The target is the quinol monooxygenase YgiN from Hyphomicrobiales, possibly a single domain of it, and the binder is a nanobody. The site is mostly helical, mixing small alanines and larger hydrophobic side chains with charged and polar ones.

Target sequence: MSDQITPITFALIVRIPAEGVADFRAYEDAVLALLPEFNGRLERRLRNSDGTMEVHIVSFASEAAFQSYRNDPRRTAQAWLLERSSAKLELLPMMDV

Starting nanobody: QVQLQESGGGLVQPGGSLRLSCAASGSTVGIVILGWYRQAPGKQRELVAAIITTGSTGYADSVKGRFTISRDNAKNTVYLQMNSLKPEDTAVYYCTAIHSAERKLYWGQGTQVTVSS

Co-folded model of the target and the binder:
């Protein structure tokens, strides 16, 4: 019973000041580069017309996979970009209906 | 594929300076972040500095004010100017690149920097 395989899905809601969009997109590229190593999937990536909002639907095979992704030092090393962007993020657990 | 080649490492006295270079080749159009990590013996690899395509830079607190990252887009080359070097800066320095479309992090083979009197 070393692993619980319970698929999980999140909606990530991002609001980005206009001047922070380039920094946020670089942050996004850096962290999404790691996602497959943790069996994560980017199901949808949506952006509003002026680029100041994004919605991502992301899934992981398990809670353990998600936590490993969140805690990976290569991901946390990119926090400087997120901080510079002043983006506001809300991560919402979701399930299929 | 992206290939990264570092150069410029060596032995230097405390207080001295070195300039590291990293040339990127291959699929370079999609590179969005270039940067430097370092790994000292017995320690985890840590981010030192990074620069994105629009020019924003980030630095580890331990090197702010002493190190400067810059890039030459025509040559696909990133530089790390390292001033006021201290013994604790001794490490293998690795160039890194993040490719947007491939969603992949690339590493060079590393260059040794040794700060010792």
């Amino acid at each position: 019973m070393s692993d619980q395989i319970t698929p999980i899905t999140f909606a990530l809601i991002v609001r980005i000041p206009a001047e922070g969009v380039a920094d946020f997109r670089a942050y996004e590229d850096a962290v999404l580069a790691l996602l497959p190593e943790f069996n994560g999937r980017l199901e949808r990536r949506l952006r509003n017309s002026d680029g100041t909002m994004e919605v991502h639907i992301v899934s992981f095979a398990s809670e353990a996979a998600f936590q490993s992704y969140r805690n990976d030092p290569r991901r946390t090393a990119q926090a400087w970009l997120l901080e510079r962007s002043s983006a506001k993020l809300e991560l919402l657990p979701m399930m299929d209906v | 594929q992206v290939q990264l080649q570092e150069s410029g490492g060596g032995l230097v006295q405390p207080g001295g300076s070195l300039r590291l270079s990293c040339a990127a080749s291959g699929s370079t159009v999609g590179i969005v972040i270039l940067g430097w990590y370092r790994q000292a013996p017995g320690k985890q690899r840590e981010l030192v500095a990074a620069i994105i395509t629009t020019g924003s830079t980030g630095y580890a607190d331990s090197v702010k004010g002493r190190f400067t990252i810059s890039r030459d887009n025509a040559k696909n080359t990133v530089y790390l100017q390292m001033n006021s070097l201290k013994p604790e800066d001794t490490a293998v320095y690795y160039c890194t690149a993040i490719h947007s479309a491939e969603r992949k992090l690339y590493w060079g083979q590393g260059t040794q920097v040794t700060v010792s009197s």

Residues are numbered sequentially along each chain, not by an antibody scheme. Every structure here, and every gain or loss in binding, comes from computation rather than measurement.

The target offers D23, A26, D29 and A30 on one helical stretch, and A77, Q78, W80, L81 and R84 on another. All mutations are in the nanobody. Each candidate is built on and compared with the baseline, the best design so far.

What does I33L in CDR1 do to the starting design?

Result: The modelled interaction gets weaker. I33 rests against target A26, whereas the leucine variant has no reliable placement. The two side chains are equal in size and similarly hydrophobic, so the position of the branch may matter.

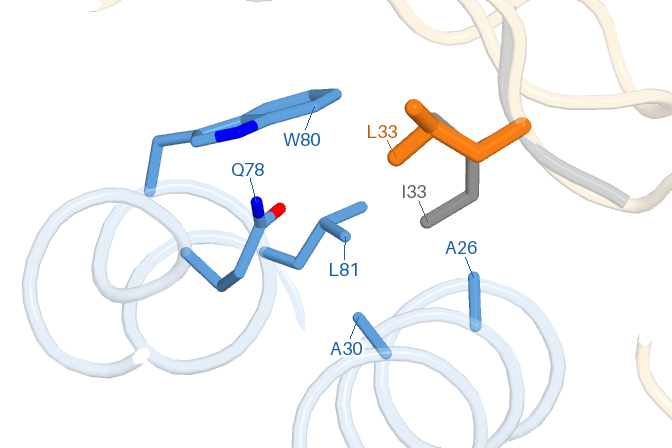
I33L near target A26, A30 and L81, with the old side chain gray, the new one orange and target residues blue. Dashes in these pictures mark polar contacts in a single prediction; the text goes by what most predictions agree on, which may be fewer bonds.

How does A50W/I52V/R103S compare?

Result: It is expected to reduce affinity greatly. In CDR2, A50 lies against target W80 and I52 against target D23, A26 and L81. In CDR3, R103 is near the like-charged target R45. The candidate cannot be docked confidently. Tryptophan may crowd a space suited to alanine, but no mutation is isolated.

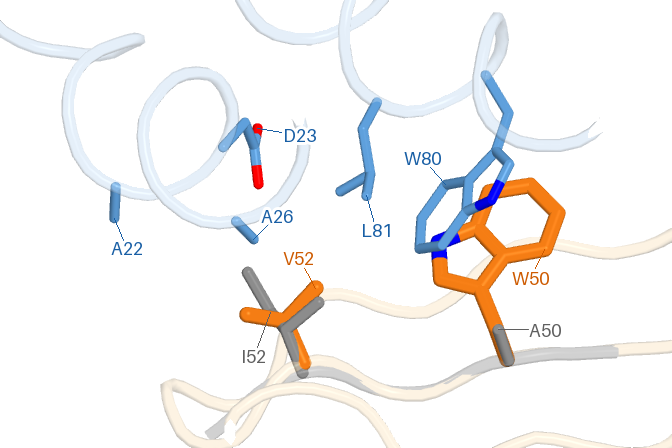
I52V and A50W laid onto the earlier pose, near target A26, W80 and L81.

What follows from S56D in CDR2?

Result: This mutation is computed to be highly unfavorable. S56 hydrogen-bonds to both target D23 and R84, and no dependable pose remains with aspartate. A carboxylate could suit the arginine, but it lacks serine's hydrogen-bond donor and probably repels target D23.

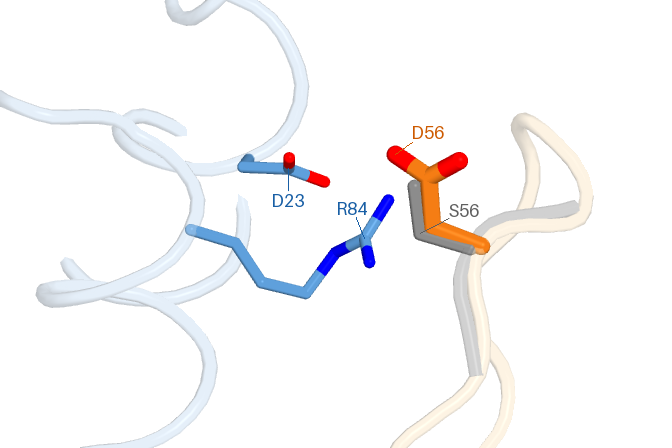
S56D laid onto the earlier pose, beside target D23 and R84.

What is the effect of T57W/G58M/K104F?

Result: The modelled interaction gets much weaker. The original residues are peripheral: T57 grazes target W80 and R84, G58 grazes target W80, and K104 grazes target A33. The variant's placement is uncertain, so nothing shows the new hydrophobic bulk being put to use.

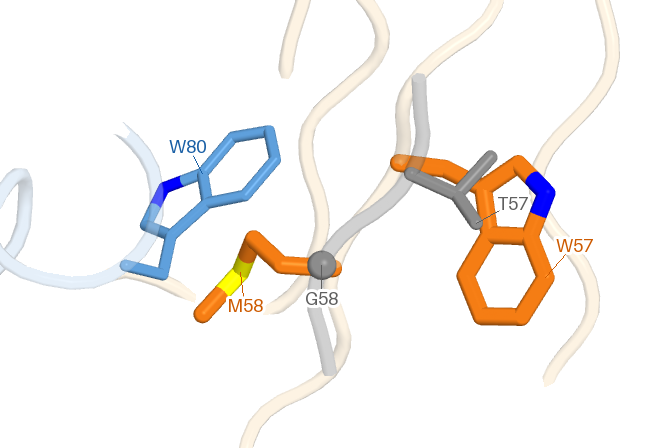
T57W and G58M near target W80.

How does V32D/G58V fare?

Result: A large loss of affinity is expected. V32 in CDR1 sits against target D29, so aspartate would bring two negative charges together. Valine at 58 adds bulk near target W80. Without a trustworthy pose, either or both could be responsible.

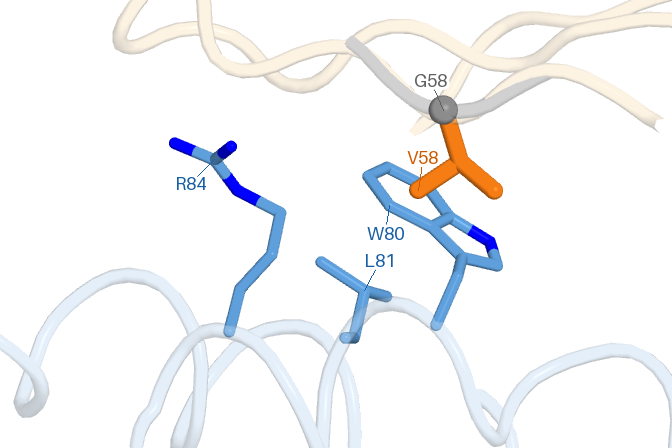
G58V laid onto the earlier pose, near target W80, L81 and R84.

What happens with I33L/A50V/R103K?

Result: The combination is computed to be strongly unfavorable, and it yields no convincing complex. I33L, beside target A26, is already a predicted setback alone. The larger loss here suggests a further cost from valine against target W80, lysine near target R45, or both.

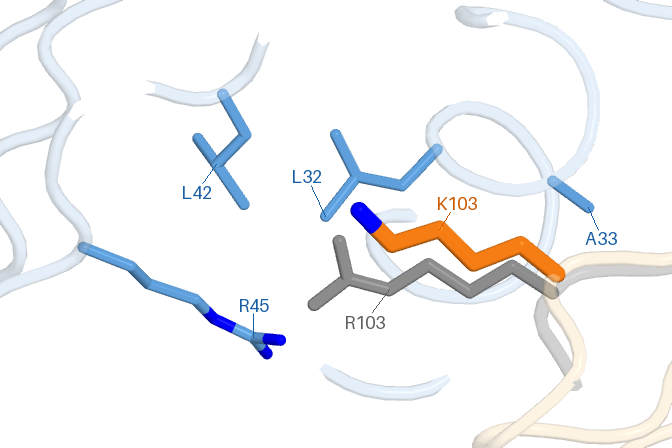
R103K laid onto the earlier pose, near target L32, L42 and R45.

What does G58V/I98N/R103V do?

Result: Predicted affinity falls sharply, and the binding mode becomes uncertain. Asparagine replaces the hydrophobic I98 of CDR3, which lies against target A30, while valine again enlarges position 58. Removing the positive charge near target R45 is not enough to offset whatever is lost.

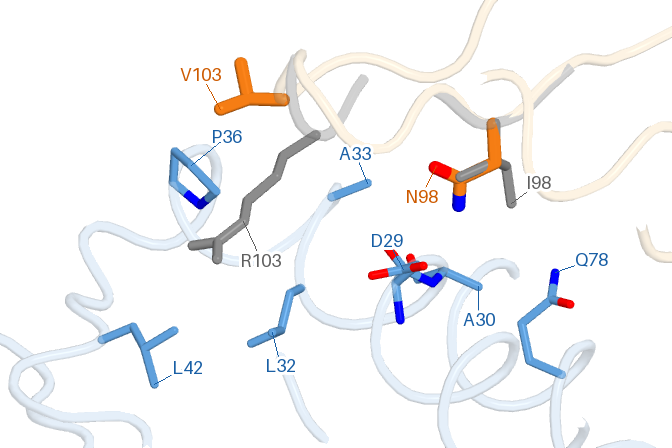
R103V and I98N laid onto the earlier pose, near target A30, L32 and L42.

How does I33N/I98V affect the interface?

Result: The modelled interaction gets stronger, and this candidate becomes the baseline. Where I33 only leaned on target A26, N33 hydrogen-bonds to its backbone. The shorter V98 keeps the contact with target A30 and adds target D29. These gains apparently outweigh the hydrogen bonds lost from S56 to target D23 and from S100 to target D29, though the credit cannot be divided between the mutations.

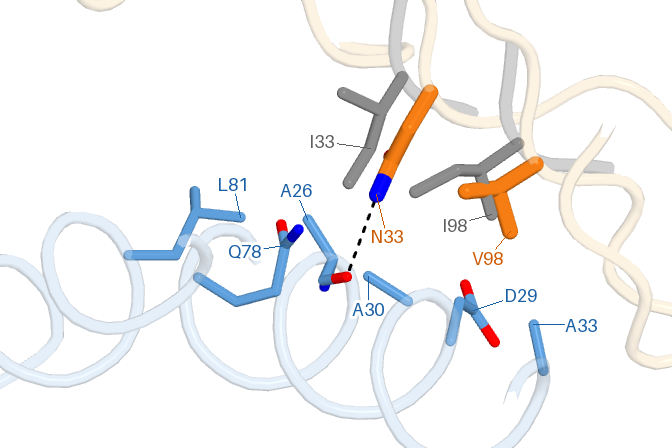
I98V and I33N near target A26, D29 and A30.

What does L105M in CDR3 do to this baseline?

Result: It is expected to reduce affinity. L105 fits against target L34, but methionine only brushes target A30, A33, L34 and Q78. S100 regains its hydrogen bond to target D29, while N33 loses its bond to the target backbone. Branched leucine seems to fill this spot better than a flexible chain.

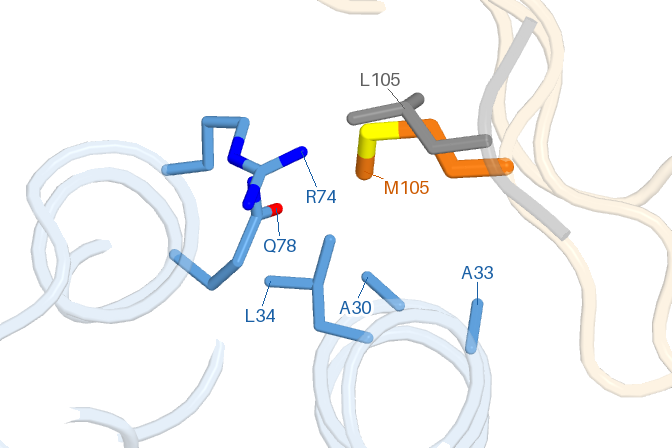
L105M near target A30, A33, L34 and Q78.

What is the outcome of V32T/T57I/S100A?

Result: The set is computed to be favorable, and all three mutations are carried forward. Threonine keeps valine's shape and its contact with target D29 while adding a hydrogen bond to it. A100 settles against the same aspartate, which S100 hardly reached.

Position 57 gives up a backbone hydrogen bond to target R84 and only skims target W80. Elsewhere, T54 gains contact with target A22, and S56 recovers its bond to target D23. The closer fit around target D29 is a plausible cause, but no mutation is tested alone.

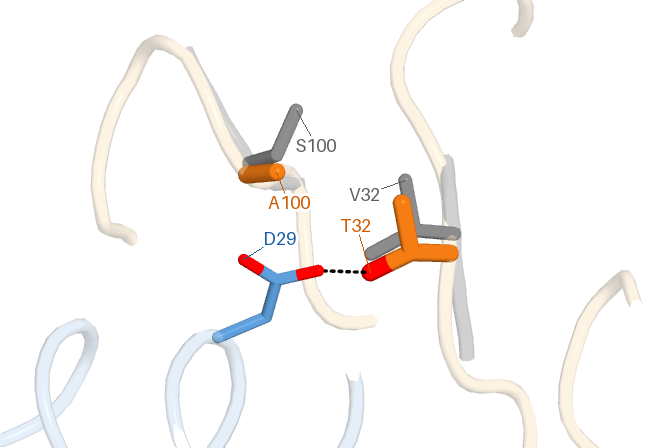
V32T and S100A beside target D29.

How does G58R in CDR2 perform?

Result: The modelled interaction weakens greatly. Arginine does lie against target W80, which glycine hardly reached, and N33 gains contact with target A26. However, packing is lost between T32 and target D29, A50 and target W80, and T54 and target A22. Since methionine and valine here also belong to unfavorable candidates, position 58 may have little room for a side chain.

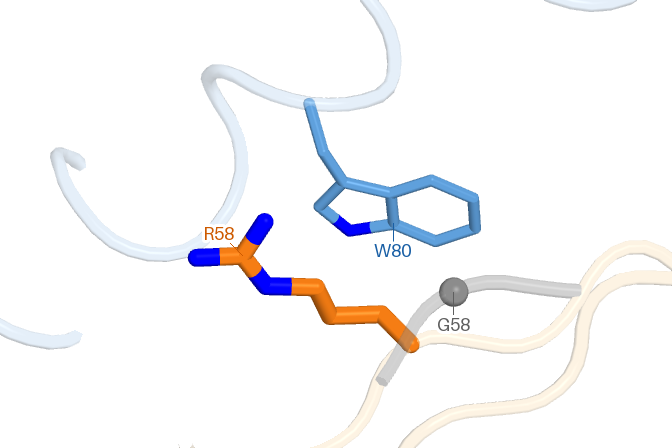
G58R beside target W80.

What comes of I52Y/A100K/R103Y?

Result: It is expected to reduce affinity substantially, with no credible pose. In the baseline, I52 meets target A26 and L81, A100 meets target D29, and R103 meets target L42. Lysine might in principle pair with the aspartate, but it and the tyrosine at 52 may be too bulky for these close contacts.

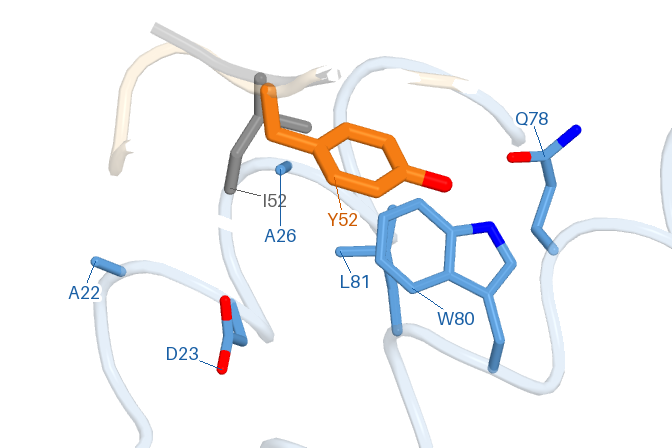
I52Y laid onto the earlier pose, near target A26, W80 and L81.

What about T32D/T54Y/R103F?

Result: This candidate is computed to be very unfavorable and cannot be placed reliably. Aspartate replaces the hydroxyl that bonds to target D29 with a like charge. Aromatic rings also replace T54, beside target A22, and R103, beside target L42. Repulsion at position 32 fits both candidates containing D32, although neither isolates it.

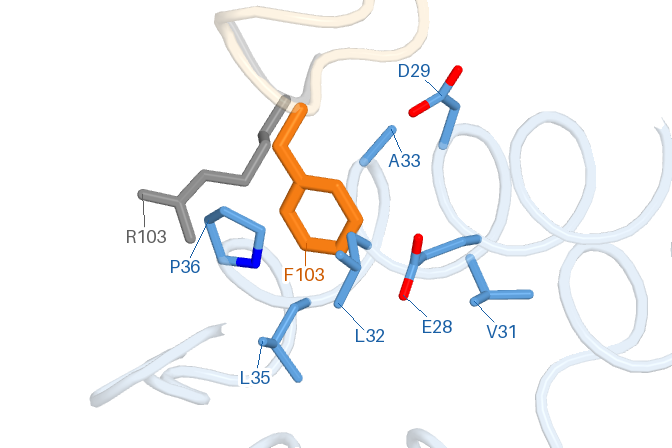
R103F laid onto the earlier pose, near target D29, L32 and P36.

What does I52T in CDR2 change?

Result: It is expected to enhance affinity and joins the baseline. Threonine keeps isoleucine's contacts with target A26 and L81, while T54 loses its contact with target A22. The contacts do not explain the gain. A smaller, more polar branched residue may simply sit more comfortably near target D23.

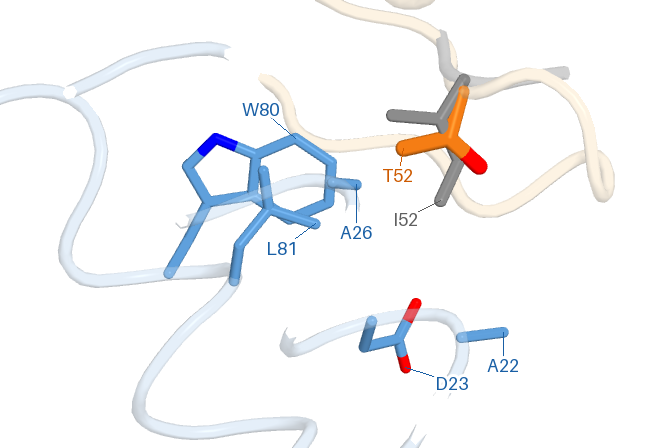
I52T near target D23, A26 and L81.

How does N33I/K104R/L105M compare?

Result: The modelled interaction gets weaker. Restoring isoleucine trades the hydrogen bond to the backbone of target A26 for simple packing. Position 104 still only grazes target A33, and M105 this time keeps the contact with target L34. The missing bond is a likely contributor, but L105M is also a predicted loss on its own in an earlier baseline.

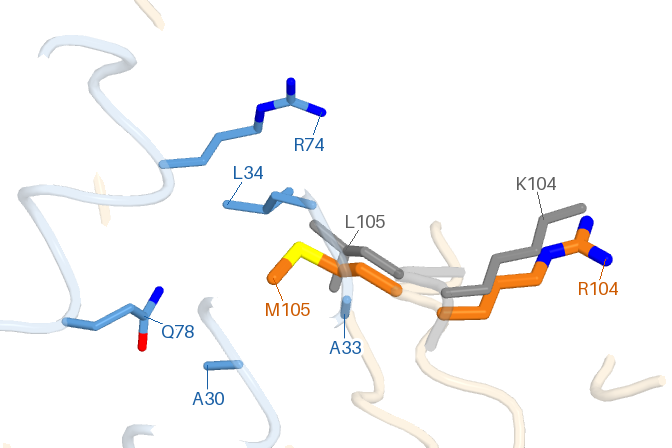
L105M and K104R near target A33 and L34.

What does R103F in CDR3 do alone?

Result: Predicted affinity drops steeply. R103 lies along target L32 and L42, and phenylalanine keeps both contacts while adding target P36. The contacts therefore do not account for the loss. Arginine's flexibility or charge may matter, even with target R45 nearby.

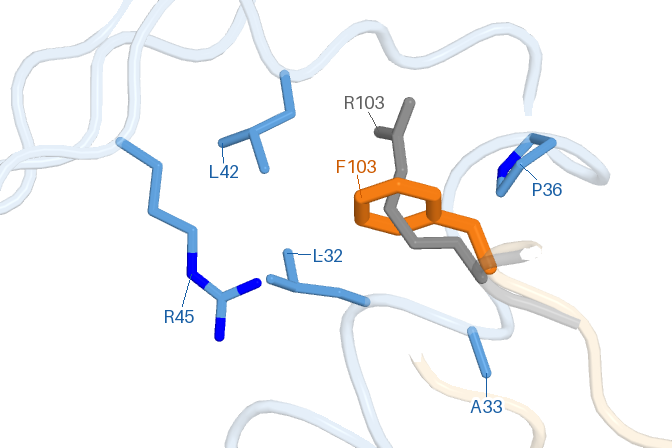
R103F near target L32, P36, L42 and R45.

What is the effect of T32N in CDR1?

Result: The mutation is computed to be unfavorable. Asparagine, like threonine, both touches and hydrogen-bonds to target D29, so the contacts offer no explanation. Threonine's compact, branched shape may hold the donor in place more effectively.

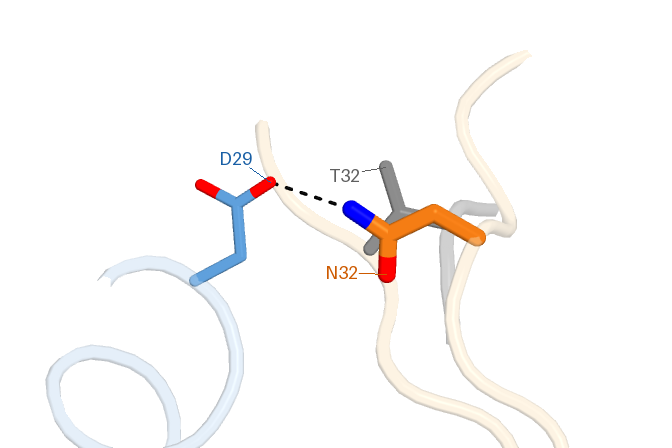
T32N beside target D29.

What happens with N33L/T52G/S56G?

Result: The modelled interaction gets far weaker, and the nanobody shifts on the target. L33 lies against target R74 and Q78 instead of bonding to the backbone of target A26. G52 loses target A26 and L81, and G56 loses the bonds to target D23 and R84. Both glycines only graze the region around target A77.

T32 also leaves target D29, while L47 and A50 move toward target R74. Removing several anchors at once probably lets the binder slide.

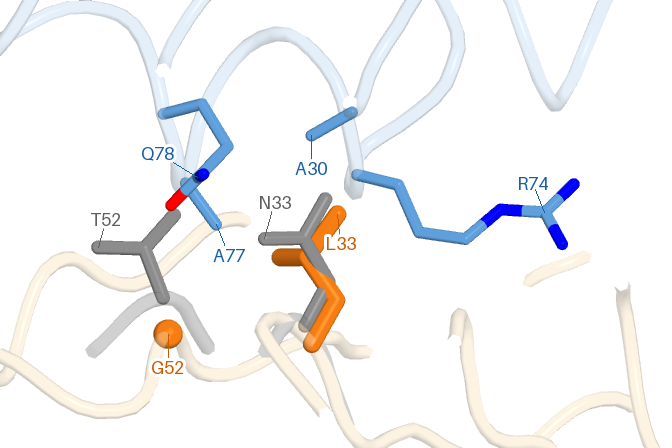
N33L and T52G, with the old binder laid onto the new pose, near target R74, A77 and Q78.

The best design overall is the baseline established by I52T, carrying V32T/I33N/I52T/T57I/I98V/S100A. It is predicted to bind far more strongly than the starting nanobody, and its interface is modelled with confidence.

Final nanobody: QVQLQESGGGLVQPGGSLRLSCAASGSTVGITNLGWYRQAPGKQRELVAAITTTGSIGYADSVKGRFTISRDNAKNTVYLQMNSLKPEDTAVYYCTAVHAAERKLYWGQGTQVTVSS

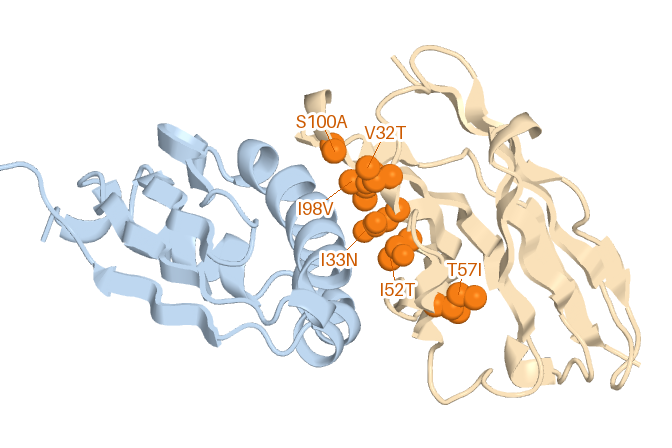
The final complex, with the target pale blue, the binder pale orange and side chains that differ from the start as orange spheres.

Against this target, the predictions favor compact side chains with well-placed hydrogen-bond donors. Binder T32 bonds to target D29, N33 to the backbone of target A26, and S56 to target D23 and R84. Small residues supply the close packing: binder A50 against target W80, T52 against target A26 and L81, V98 against target D29 and A30, and A100 against target D29.

Around this core, the predictions favor keeping binder G58, R103 along target L32 and L42, and L105 against target L34. Framework L47 and W107 rest on target A77 and R74, respectively, though neither is varied.

The predictions disfavor aspartate facing the target's aspartates, especially at binder position 56 and probably at 32. They also disfavor added bulk at 58, phenylalanine at 103, methionine at 105 and leucine at 33. Large aromatics at 50 and 52 look risky, although they appear only in combinations. Extra contact alone does not earn a predicted gain here, and compact residues that preserve the surrounding fit tend to fare best.